What Makes a Predicted Binder Better Against an Ignavibacteria Response Regulator

The target is a response regulator from Ignavibacteria, possibly one domain of it: MIGERKNILVVEDNRETQLIIKVALRDNYNVELINNAADAINVVRNNSFDIILLDVNLNGEGDGKDILTFLREKYNKTELPVIIMTAYDLSDEDKTFFNENANTFISKPIDKKIICSEIEKLIFN
The starting binder, a 66-residue minibinder, is the first baseline: SFRDELSRAIRNKKGASAIKSLLKERLGDEHAERVASLFRMVADDGDEEDIEQLEEIIARLIDQSQ

Here is the predicted structure of the unmutated complex.
């Protein structure tokens, strides 16, 4: 049982969004919530995850690009799927970057049915 | 107090409309609606720690609205 439960890393600093994701996912997944880029990178170096949920505007500064750049130096999209959590106002340059490096997007505010569906698609193929 | 009344409403799992009405004067319609939606998720699937986190979120919003 323990080896069958998938591990999800969530990188998000908004407390409302963190609570939504925790409540939506914890019955079916092992969820680790991290609120900054440095800790997220450290956790990925030291632990294995099956999928990452990543806010593009961490601390309001766009640190999500830094995390994703780090991840793609080590893992391709199949090895470590990444779902981007975003407000709908991404620039065209940011859309291009995230389309090339992430697997899919989910709009904030997070909907439980949508996030569960997208995770299942990426984890279970 | 207002926070005590709110905590009792959350913990007694009153409906989202009741929570929204309680918060409307303090936070405005947008924040009250957002919190009511969050409450519905916590009431359906949340545990005691989630309720505490919700109360902390609301307390911060009230403090910021002062």
């Amino acid at each position: 049982m323990i080896g069958e439960r998938k591990n999800i890393l969530v990188v998000e600093d908004n407390r409302e969004t963190q609570l939504i994701i925790k409540v939506a996912l914890r019955d079916n997944y092992n969820v680790e919530l991290i609120n900054n880029a440095a800790d997220a990178i450290n956790v990925v170096r030291n632990n294995s995850f099956d999928i990452i949920l990543l806010d593009v505007n961490l601390n309001g500064e766009g640190d999500g690009k830094d995390i994703l750049t780090f991840l793609r130096e080590k893992y391709n999209k199949t090895e470590l799927p990444v779902i981007i959590m975003t407000a709908y106002d991404l620039s065209d340059e940011d859309k291009t970057f995230f389309n090339e490096n992430a697997n899919t997007f989910i709009s904030k505010p997070i909907d439980k049915k949508i996030i569960c569906s997208e995770i299942e698609k990426l984890i279970f193929n | 107090s207002f926070r005590d009344e709110l905590s009792r409403a959350i913990r007694n799992k009153k409906g989202a409309s009741a929570i929204k009405s309680l918060l409307k004067e303090r936070l405005g319609d947008e924040h009250a609606e957002r919190v009511a939606s969050l409450f519905r998720m916590v009431a359906d699937d949340g545990d005691e720690e989630d309720i505490e986190q919700l109360e902390e979120i609301i307390a911060r919003l009230i403090d910021q609205s002062q």
Every structure and every verdict on binding here is computed from a modelled interface; nothing has been measured.

Suppose the baseline acquires Asp50Asn. Asp50 sits in the binder's helix 4, where it rests against the target's Leu19 and Val23 and forms salt bridges with the target's Lys22 and Arg26. Which direction would binding move?

Downward, most likely; the prediction is plainly worse, and the baseline keeps Asp50. Asn50 still lies against Leu19, Lys22 and Val23 and hydrogen-bonds to Lys22, but both salt bridges are gone. Elsewhere, binder Asp45 loses its salt bridge with Lys112, and Leu38 loses its contact with Glu16. The likely reason is charge: a neutral side chain answers two positive target residues less well than an acid does.

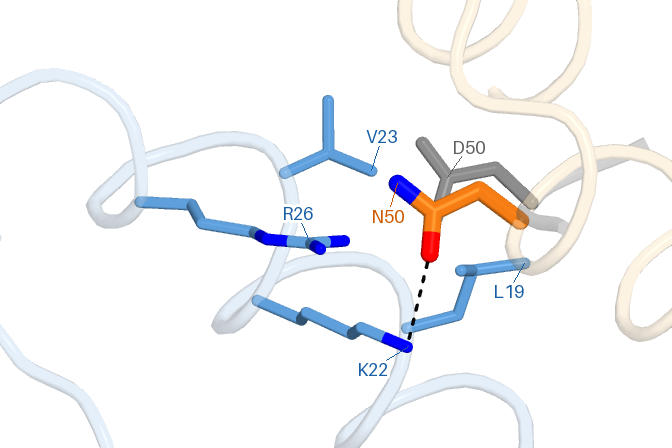
Close-up of Asp50Asn, with the old side chain in gray, the new one in orange and target residues Leu19, Lys22, Val23 and Arg26 in blue. Here and below, any dashes link polar atoms that lie close in one sampled model; the text goes by what most predictions agree on, which may be fewer bonds.

Does Asp45Ser favour or disfavour binding to the target? Asp45 is in the loop between helices 3 and 4. Its backbone hydrogen-bonds to the target's Arg26, and its side chain makes a salt bridge with Lys112.

It does neither, by prediction, and the baseline stays as it was. Ser45 makes only slight contact with Val23 and Arg26. Binder Asp47 also loses a salt bridge with Arg26, and Asp50 loses its contact with Val23. The contacts alone would suggest a loss, so they don't explain the flat result.

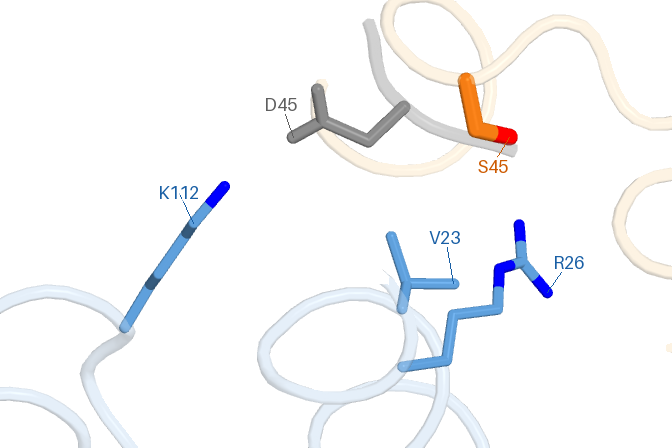
Close-up of Asp45Ser, with target residues Val23, Arg26 and Lys112.

Say we engineer Asp47Asn into the binder. Asp47 lies in the same loop and forms a salt bridge with the target's Arg26. Is the result a gain, a loss, or no real change in binding?

A gain, according to the model, and a plain one: Asn47 joins the baseline. Yet the new side chain barely meets Arg26, and the salt bridge is gone. Nothing in the contacts accounts for the improvement. What the round does show is that a visible salt bridge isn't always worth keeping.

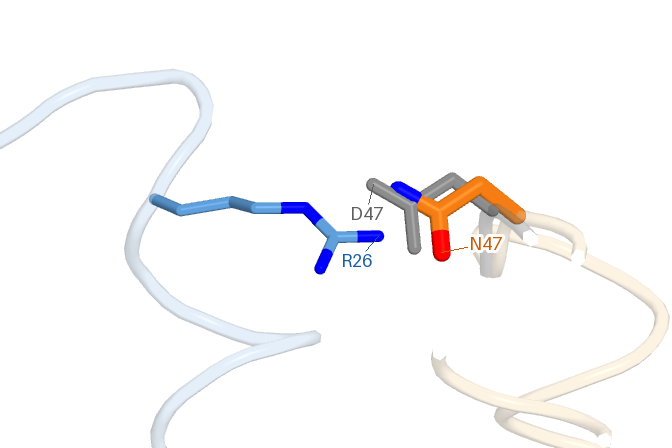
Close-up of Asp47Asn, with target residue Arg26.

Is binding preserved in the Ile57Gln variant? Ile57 is in helix 4, where its greasy side chain lies against the target's Arg15, Glu16 and Leu19.

No, it's predicted to be greatly reduced, and Ile57 stays in the baseline. The model no longer settles on a trustworthy placement for the complex, so the new contacts can't be read. A likely reason is polarity: glutamine gives up the nonpolar surface that isoleucine offers here.

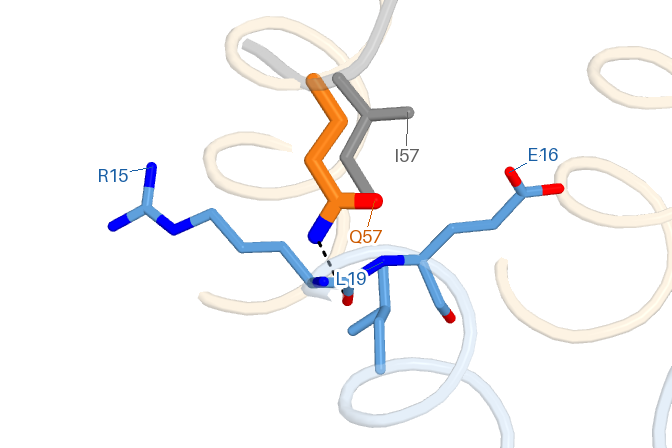
Close-up of Ile57Gln, with target residues Arg15, Glu16 and Leu19.

After Arg60Lys, does the binder hold the target more or less avidly? Arg60, further along helix 4, lies against the target's Arg15 even though both carry positive charge.

Apparently neither; predicted binding looks unchanged, and the baseline keeps Arg60. Lys60 remains near Arg15 but no longer rests against it. The mutation swaps one positive side chain for another, so the unfavourable pairing of like charges remains, which probably explains why little changes.

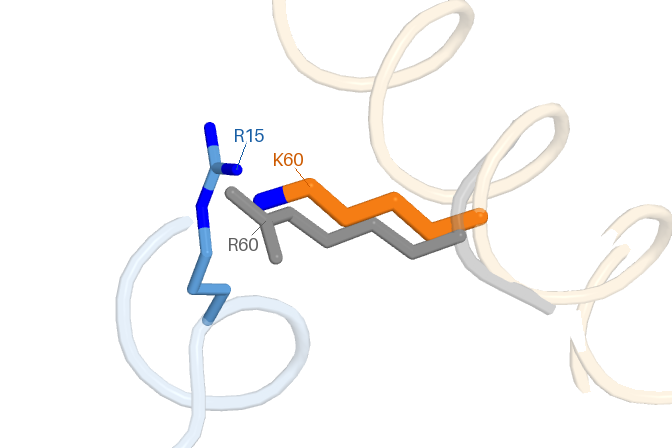
Close-up of Arg60Lys, with target residue Arg15.

Now imagine the baseline takes on Asn47Leu, a second mutation at that loop position. Asn47 has only a slight contact with the target's Arg26. Which way would binding go?

Down, most likely, and plainly so; Asn47 stays. Leu47 actually touches Arg26 more than asparagine did, but binder Arg34 loses some of its contact with Glu16, and Leu38 loses Leu19. More contact isn't better contact: a nonpolar side chain is probably a poor partner for a charged arginine.

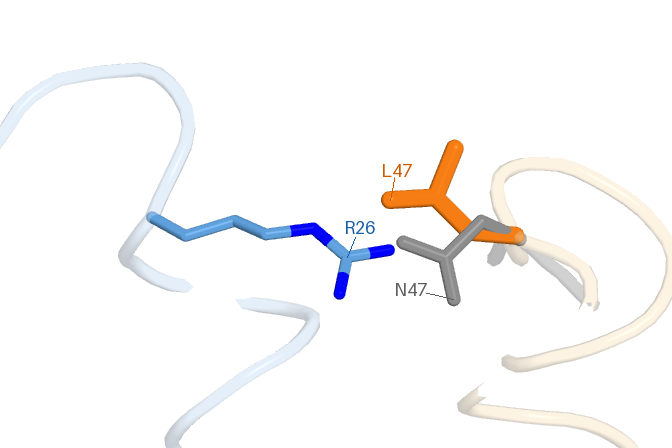
Close-up of Asn47Leu, with target residue Arg26.

Would Arg34Lys favour binding or work against it? Arg34 is in helix 3, where it lies against the target's Glu16 and forms a salt bridge with it.

It works against binding, the model predicts, by a plain margin, so the baseline keeps Arg34. Lys34 makes no lasting contact with the target. Lysine carries the same positive charge, so charge alone can't explain the drop, and the contacts don't settle what does.

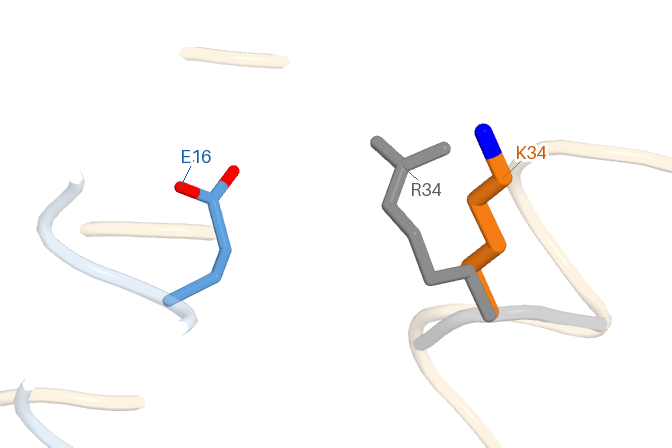
Close-up of Arg34Lys, with target residue Glu16.

What if Glu33Ala is built into the binder: gain, loss, or no real change? Glu33 is Arg34's neighbour in helix 3, but it has no lasting contact with the target.

No real change is expected, and the baseline is kept. Ala33 doesn't reach the target either. The mutation removes a negative charge, but at a position that wasn't touching the target, which is probably why it matters little.

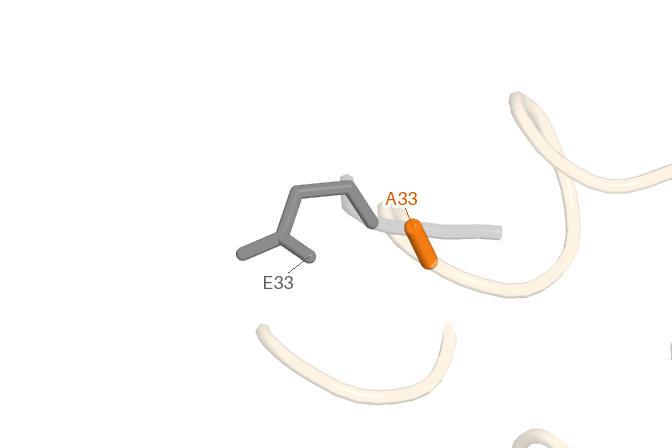
Close-up of Glu33Ala, with no target residue close enough to be drawn.

Does binding survive in the Ile57Phe variant? In the baseline, Ile57 still rests against the target's Arg15, Glu16 and Leu19. This time the replacement is nonpolar too, but larger and aromatic.

Not well: predicted binding falls sharply, and Ile57 remains. Phe57 keeps only Glu16. Binder Glu56 picks up a salt bridge with Arg15, while Arg34 loses some of its contact with Glu16. Being nonpolar is evidently not enough here, and the likely trouble is size, with the bulkier ring fitting less well than isoleucine.

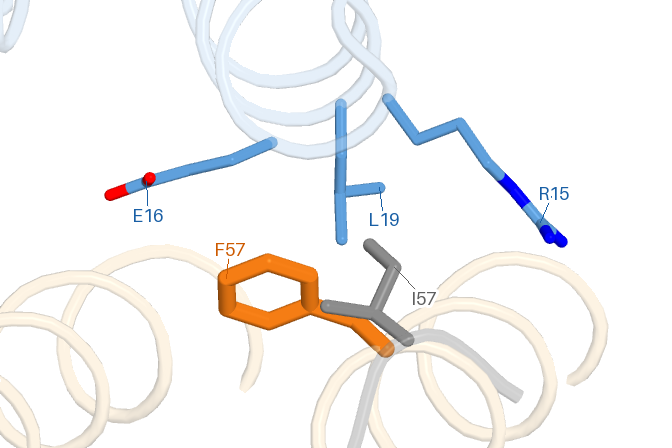
Close-up of Ile57Phe, with target residues Arg15, Glu16 and Leu19.

With Gly46Met, does the binder grip the target more or less avidly? Gly46 is in the loop, just before Asn47, and only grazes the target's Val23 and Arg26.

More avidly, it seems; the predicted improvement is plain, and Met46 enters the baseline. The methionine itself merely grazes Arg26. The larger differences are nearby: binder Val42 now meets Ile20 and Val23, and Asp45 meets Val23, though Ile57 gives up Leu19. The gain may therefore come through these neighbours more than through methionine's own contact.

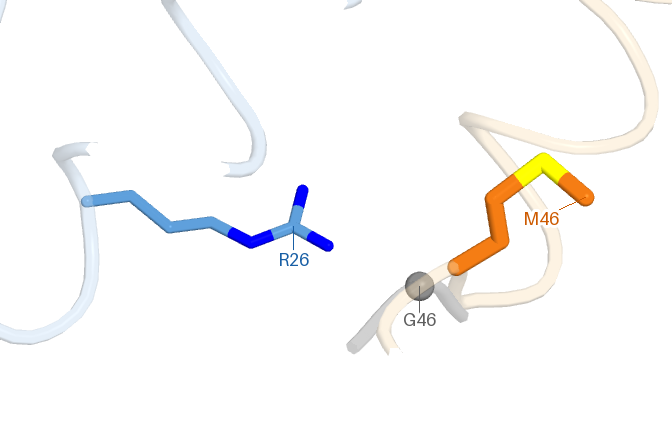
Close-up of Gly46Met, with target residue Arg26.

If the baseline were to acquire Glu56Leu, where would binding head? Glu56 is in helix 4, beside Ile57, and has a slight contact with the target's Arg15.

Probably nowhere; the prediction stays flat and Glu56 is retained. Leu56 has no lasting contact with the target. Since glutamate was hardly engaged to begin with, there was probably little to lose.

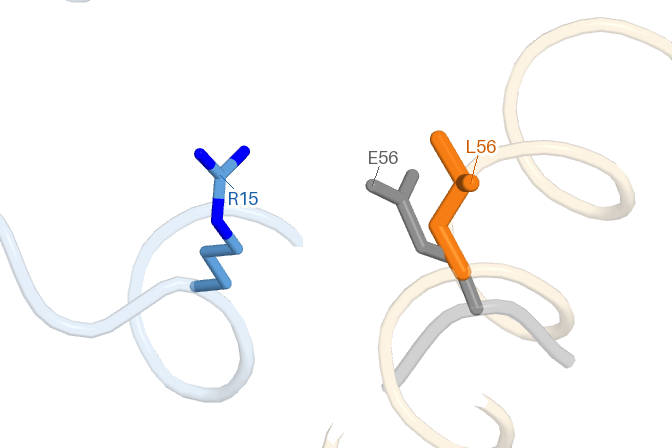
Close-up of Glu56Leu, with target residue Arg15.

Is Arg34Ser good or bad for binding? Arg34 still lies against the target's Glu16 and holds a salt bridge with it, and serine is both short and uncharged.

Neither, on this prediction, and the baseline keeps Arg34. Ser34 has no lasting contact with the target, so the salt bridge disappears without a visible cost. That sits awkwardly beside the drop with Arg34Lys, although that mutation was tried before Met46 was in place. The contacts don't reconcile the two.

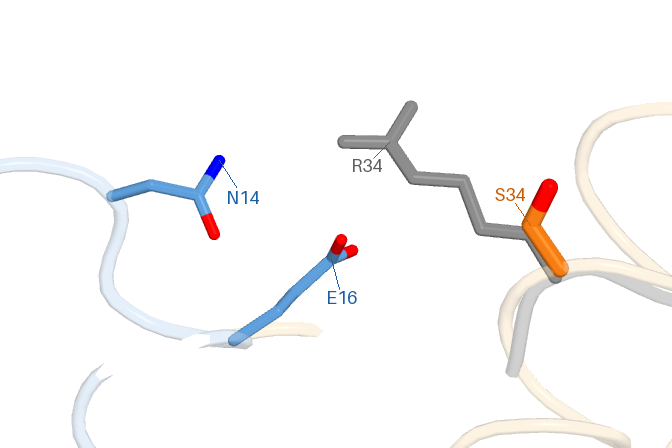
Close-up of Arg34Ser, with target residues Asn14 and Glu16.

Say Glu56Asp goes into the binder, keeping the negative charge on a shorter side chain. Glu56 has only that slight contact with the target's Arg15. Gain, loss, or neither?

No real change, as modelled, so Glu56 stays. Asp56 does form a salt bridge with Arg15, yet the prediction doesn't move. Whatever that pairing offers here is probably small.

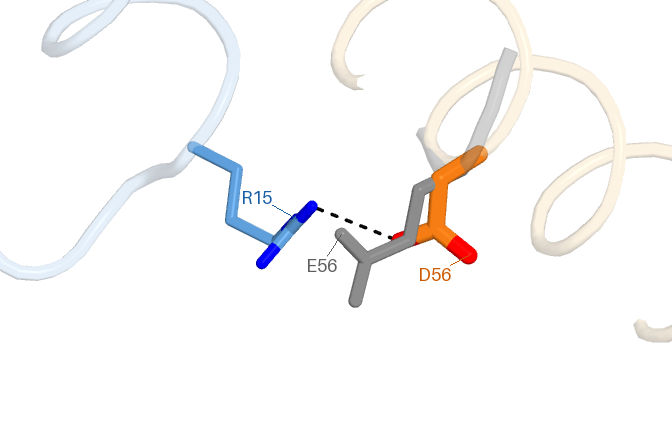
Close-up of Glu56Asp, with target residue Arg15.

Is binding kept in the Met41Leu variant? Met41 is in helix 3, where its side chain rests against the target's Ile20 and its backbone hydrogen-bonds to Lys112.

Yes, it's essentially preserved in the prediction, and the baseline keeps Met41. Leu41 still rests against Ile20, though the backbone hydrogen bond is no longer seen. One nonpolar side chain replaces another of roughly similar size, which likely explains the tolerance.

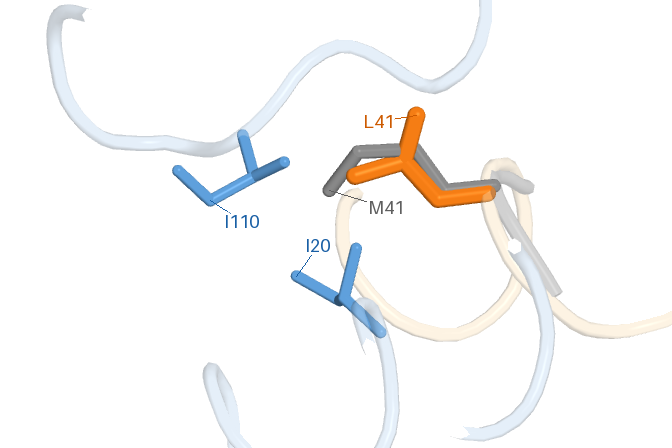
Close-up of Met41Leu, with target residues Ile20 and Ile110.

After Ser21Ala, is the binder's hold on the target stronger or weaker? Ser21 is in helix 2 and has no lasting contact with the target.

Apparently neither; predicted binding is about the same, and Ser21 stays. Ala21 doesn't touch the target either. A small change away from the interface probably has little to act on.

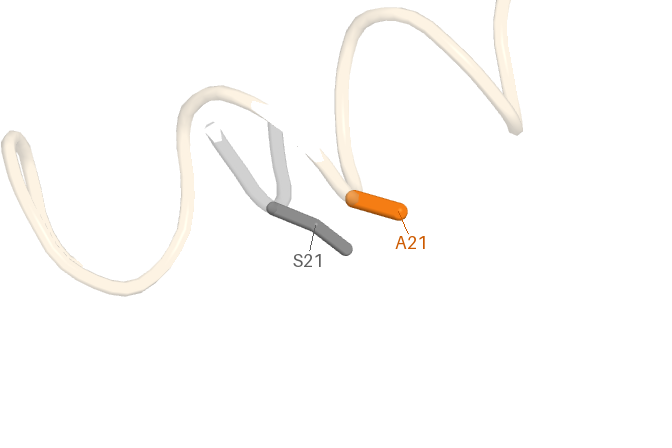
Close-up of Ser21Ala, with no target residue close enough to be drawn.

Picture the baseline with Glu56Arg, which reverses the charge next to the target's Arg15. Glu56 touches that residue only slightly. Would binding rise or fall?

Probably neither; it's predicted to hold level, and Glu56 is kept. Arg56 has no lasting contact with the target. An acid, a nonpolar residue and a base all give much the same result here, so the position is probably too loosely engaged for charge to matter much.

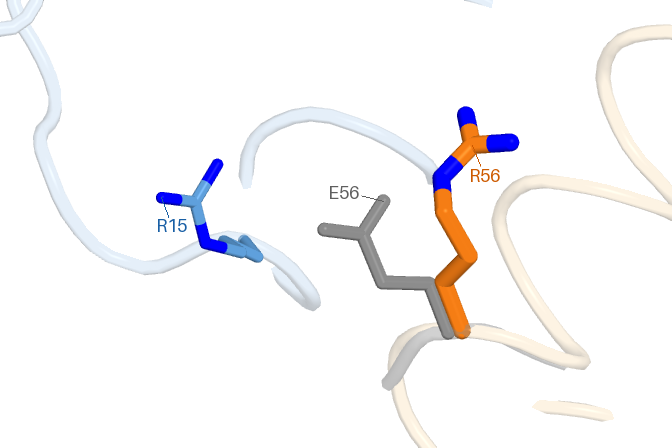
Close-up of Glu56Arg, with target residue Arg15.

Does Arg34Gly help or hurt binding? Arg34 again starts with its contact and salt bridge to the target's Glu16, and glycine removes the side chain altogether.

It does neither, the model suggests, and Arg34 remains in the baseline. Gly34 has no lasting contact with the target. As with serine, losing the salt bridge costs nothing visible, so this pairing with Glu16 looks dispensable in the present baseline.

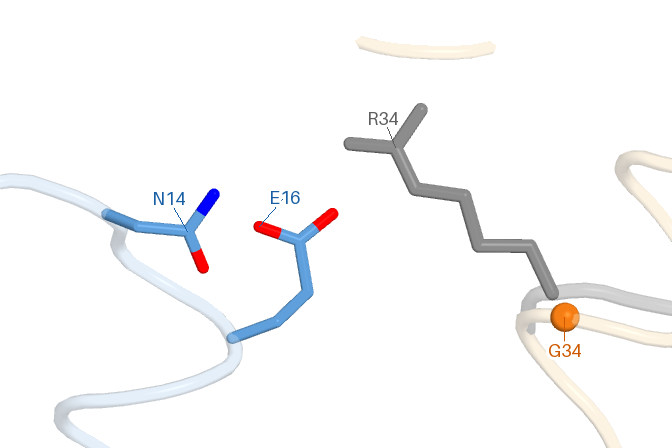
Close-up of Arg34Gly, with target residues Asn14 and Glu16.

Suppose we introduce Val35Leu. Val35 is in helix 3, next to Arg34, and has no lasting contact with the target. Gain, loss, or no real change?

A gain, by prediction, and a plain one, so Leu35 joins the baseline. The slightly larger side chain now just reaches Glu16. Met41 also gains contact with Lys112, but Asp45 gives up Val23 and comes near Asp27, a like charge, and Arg34 loses some contact with Glu16. With such mixed changes, the contacts don't clearly explain the gain.

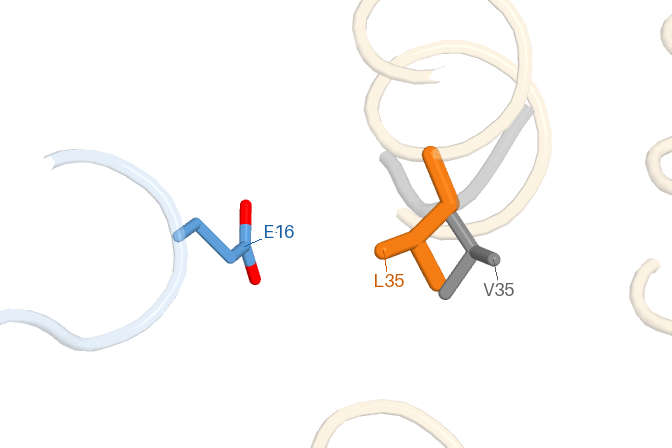
Close-up of Val35Leu, with target residue Glu16.

Which design stands as the overall best? It is the starting binder with Asp47Asn, Gly46Met and Val35Leu, predicted to bind far better than the start: SFRDELSRAIRNKKGASAIKSLLKERLGDEHAERLASLFRMVADDMNEEDIEQLEEIIARLIDQSQ

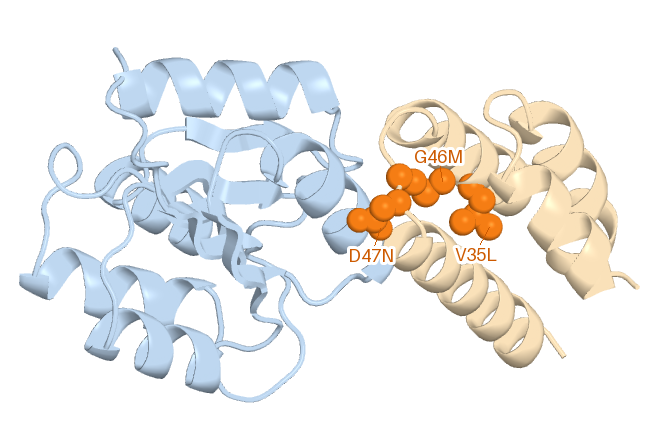
The whole final complex, with the target in pale blue, the binder in pale orange and the side chains that differ from the start as orange spheres.

So what does this target want from a binder? The predictions favor two helices and their connecting loop set against a nonpolar strip, Leu19, Ile20 and Val23, edged by charged residues. Position 57 is the most demanding one tested: it favors isoleucine, and both a polar and a bulky aromatic replacement are predicted to cost a great deal. Position 50 favors an acid facing Lys22 and Arg26. Position 41 wants a nonpolar side chain, and methionine and leucine serve about equally. Leu38, Val42 and Leu54 also meet the nonpolar strip, and Gln53 hydrogen-bonds to Lys22, but none of these was varied, so their importance is only inferred.

In the loop, position 47 favors asparagine over both aspartate and leucine, and position 46 favors methionine over glycine. In helix 3, position 35 favors leucine over valine. Positions 45, 56 and 60 tolerate the changes tried, as do 21 and 33, which lie off the interface. Position 34 remains uncertain: lysine looks worse in one baseline, while serine and glycine look neutral in a later one.

What to avoid, then, is a polar or oversized side chain at 57, a neutral one at 50 and a greasy one at 47. It's also unwise to judge a mutation by its salt bridges alone, since several vanish here at no predicted cost, and one disappears alongside a predicted gain.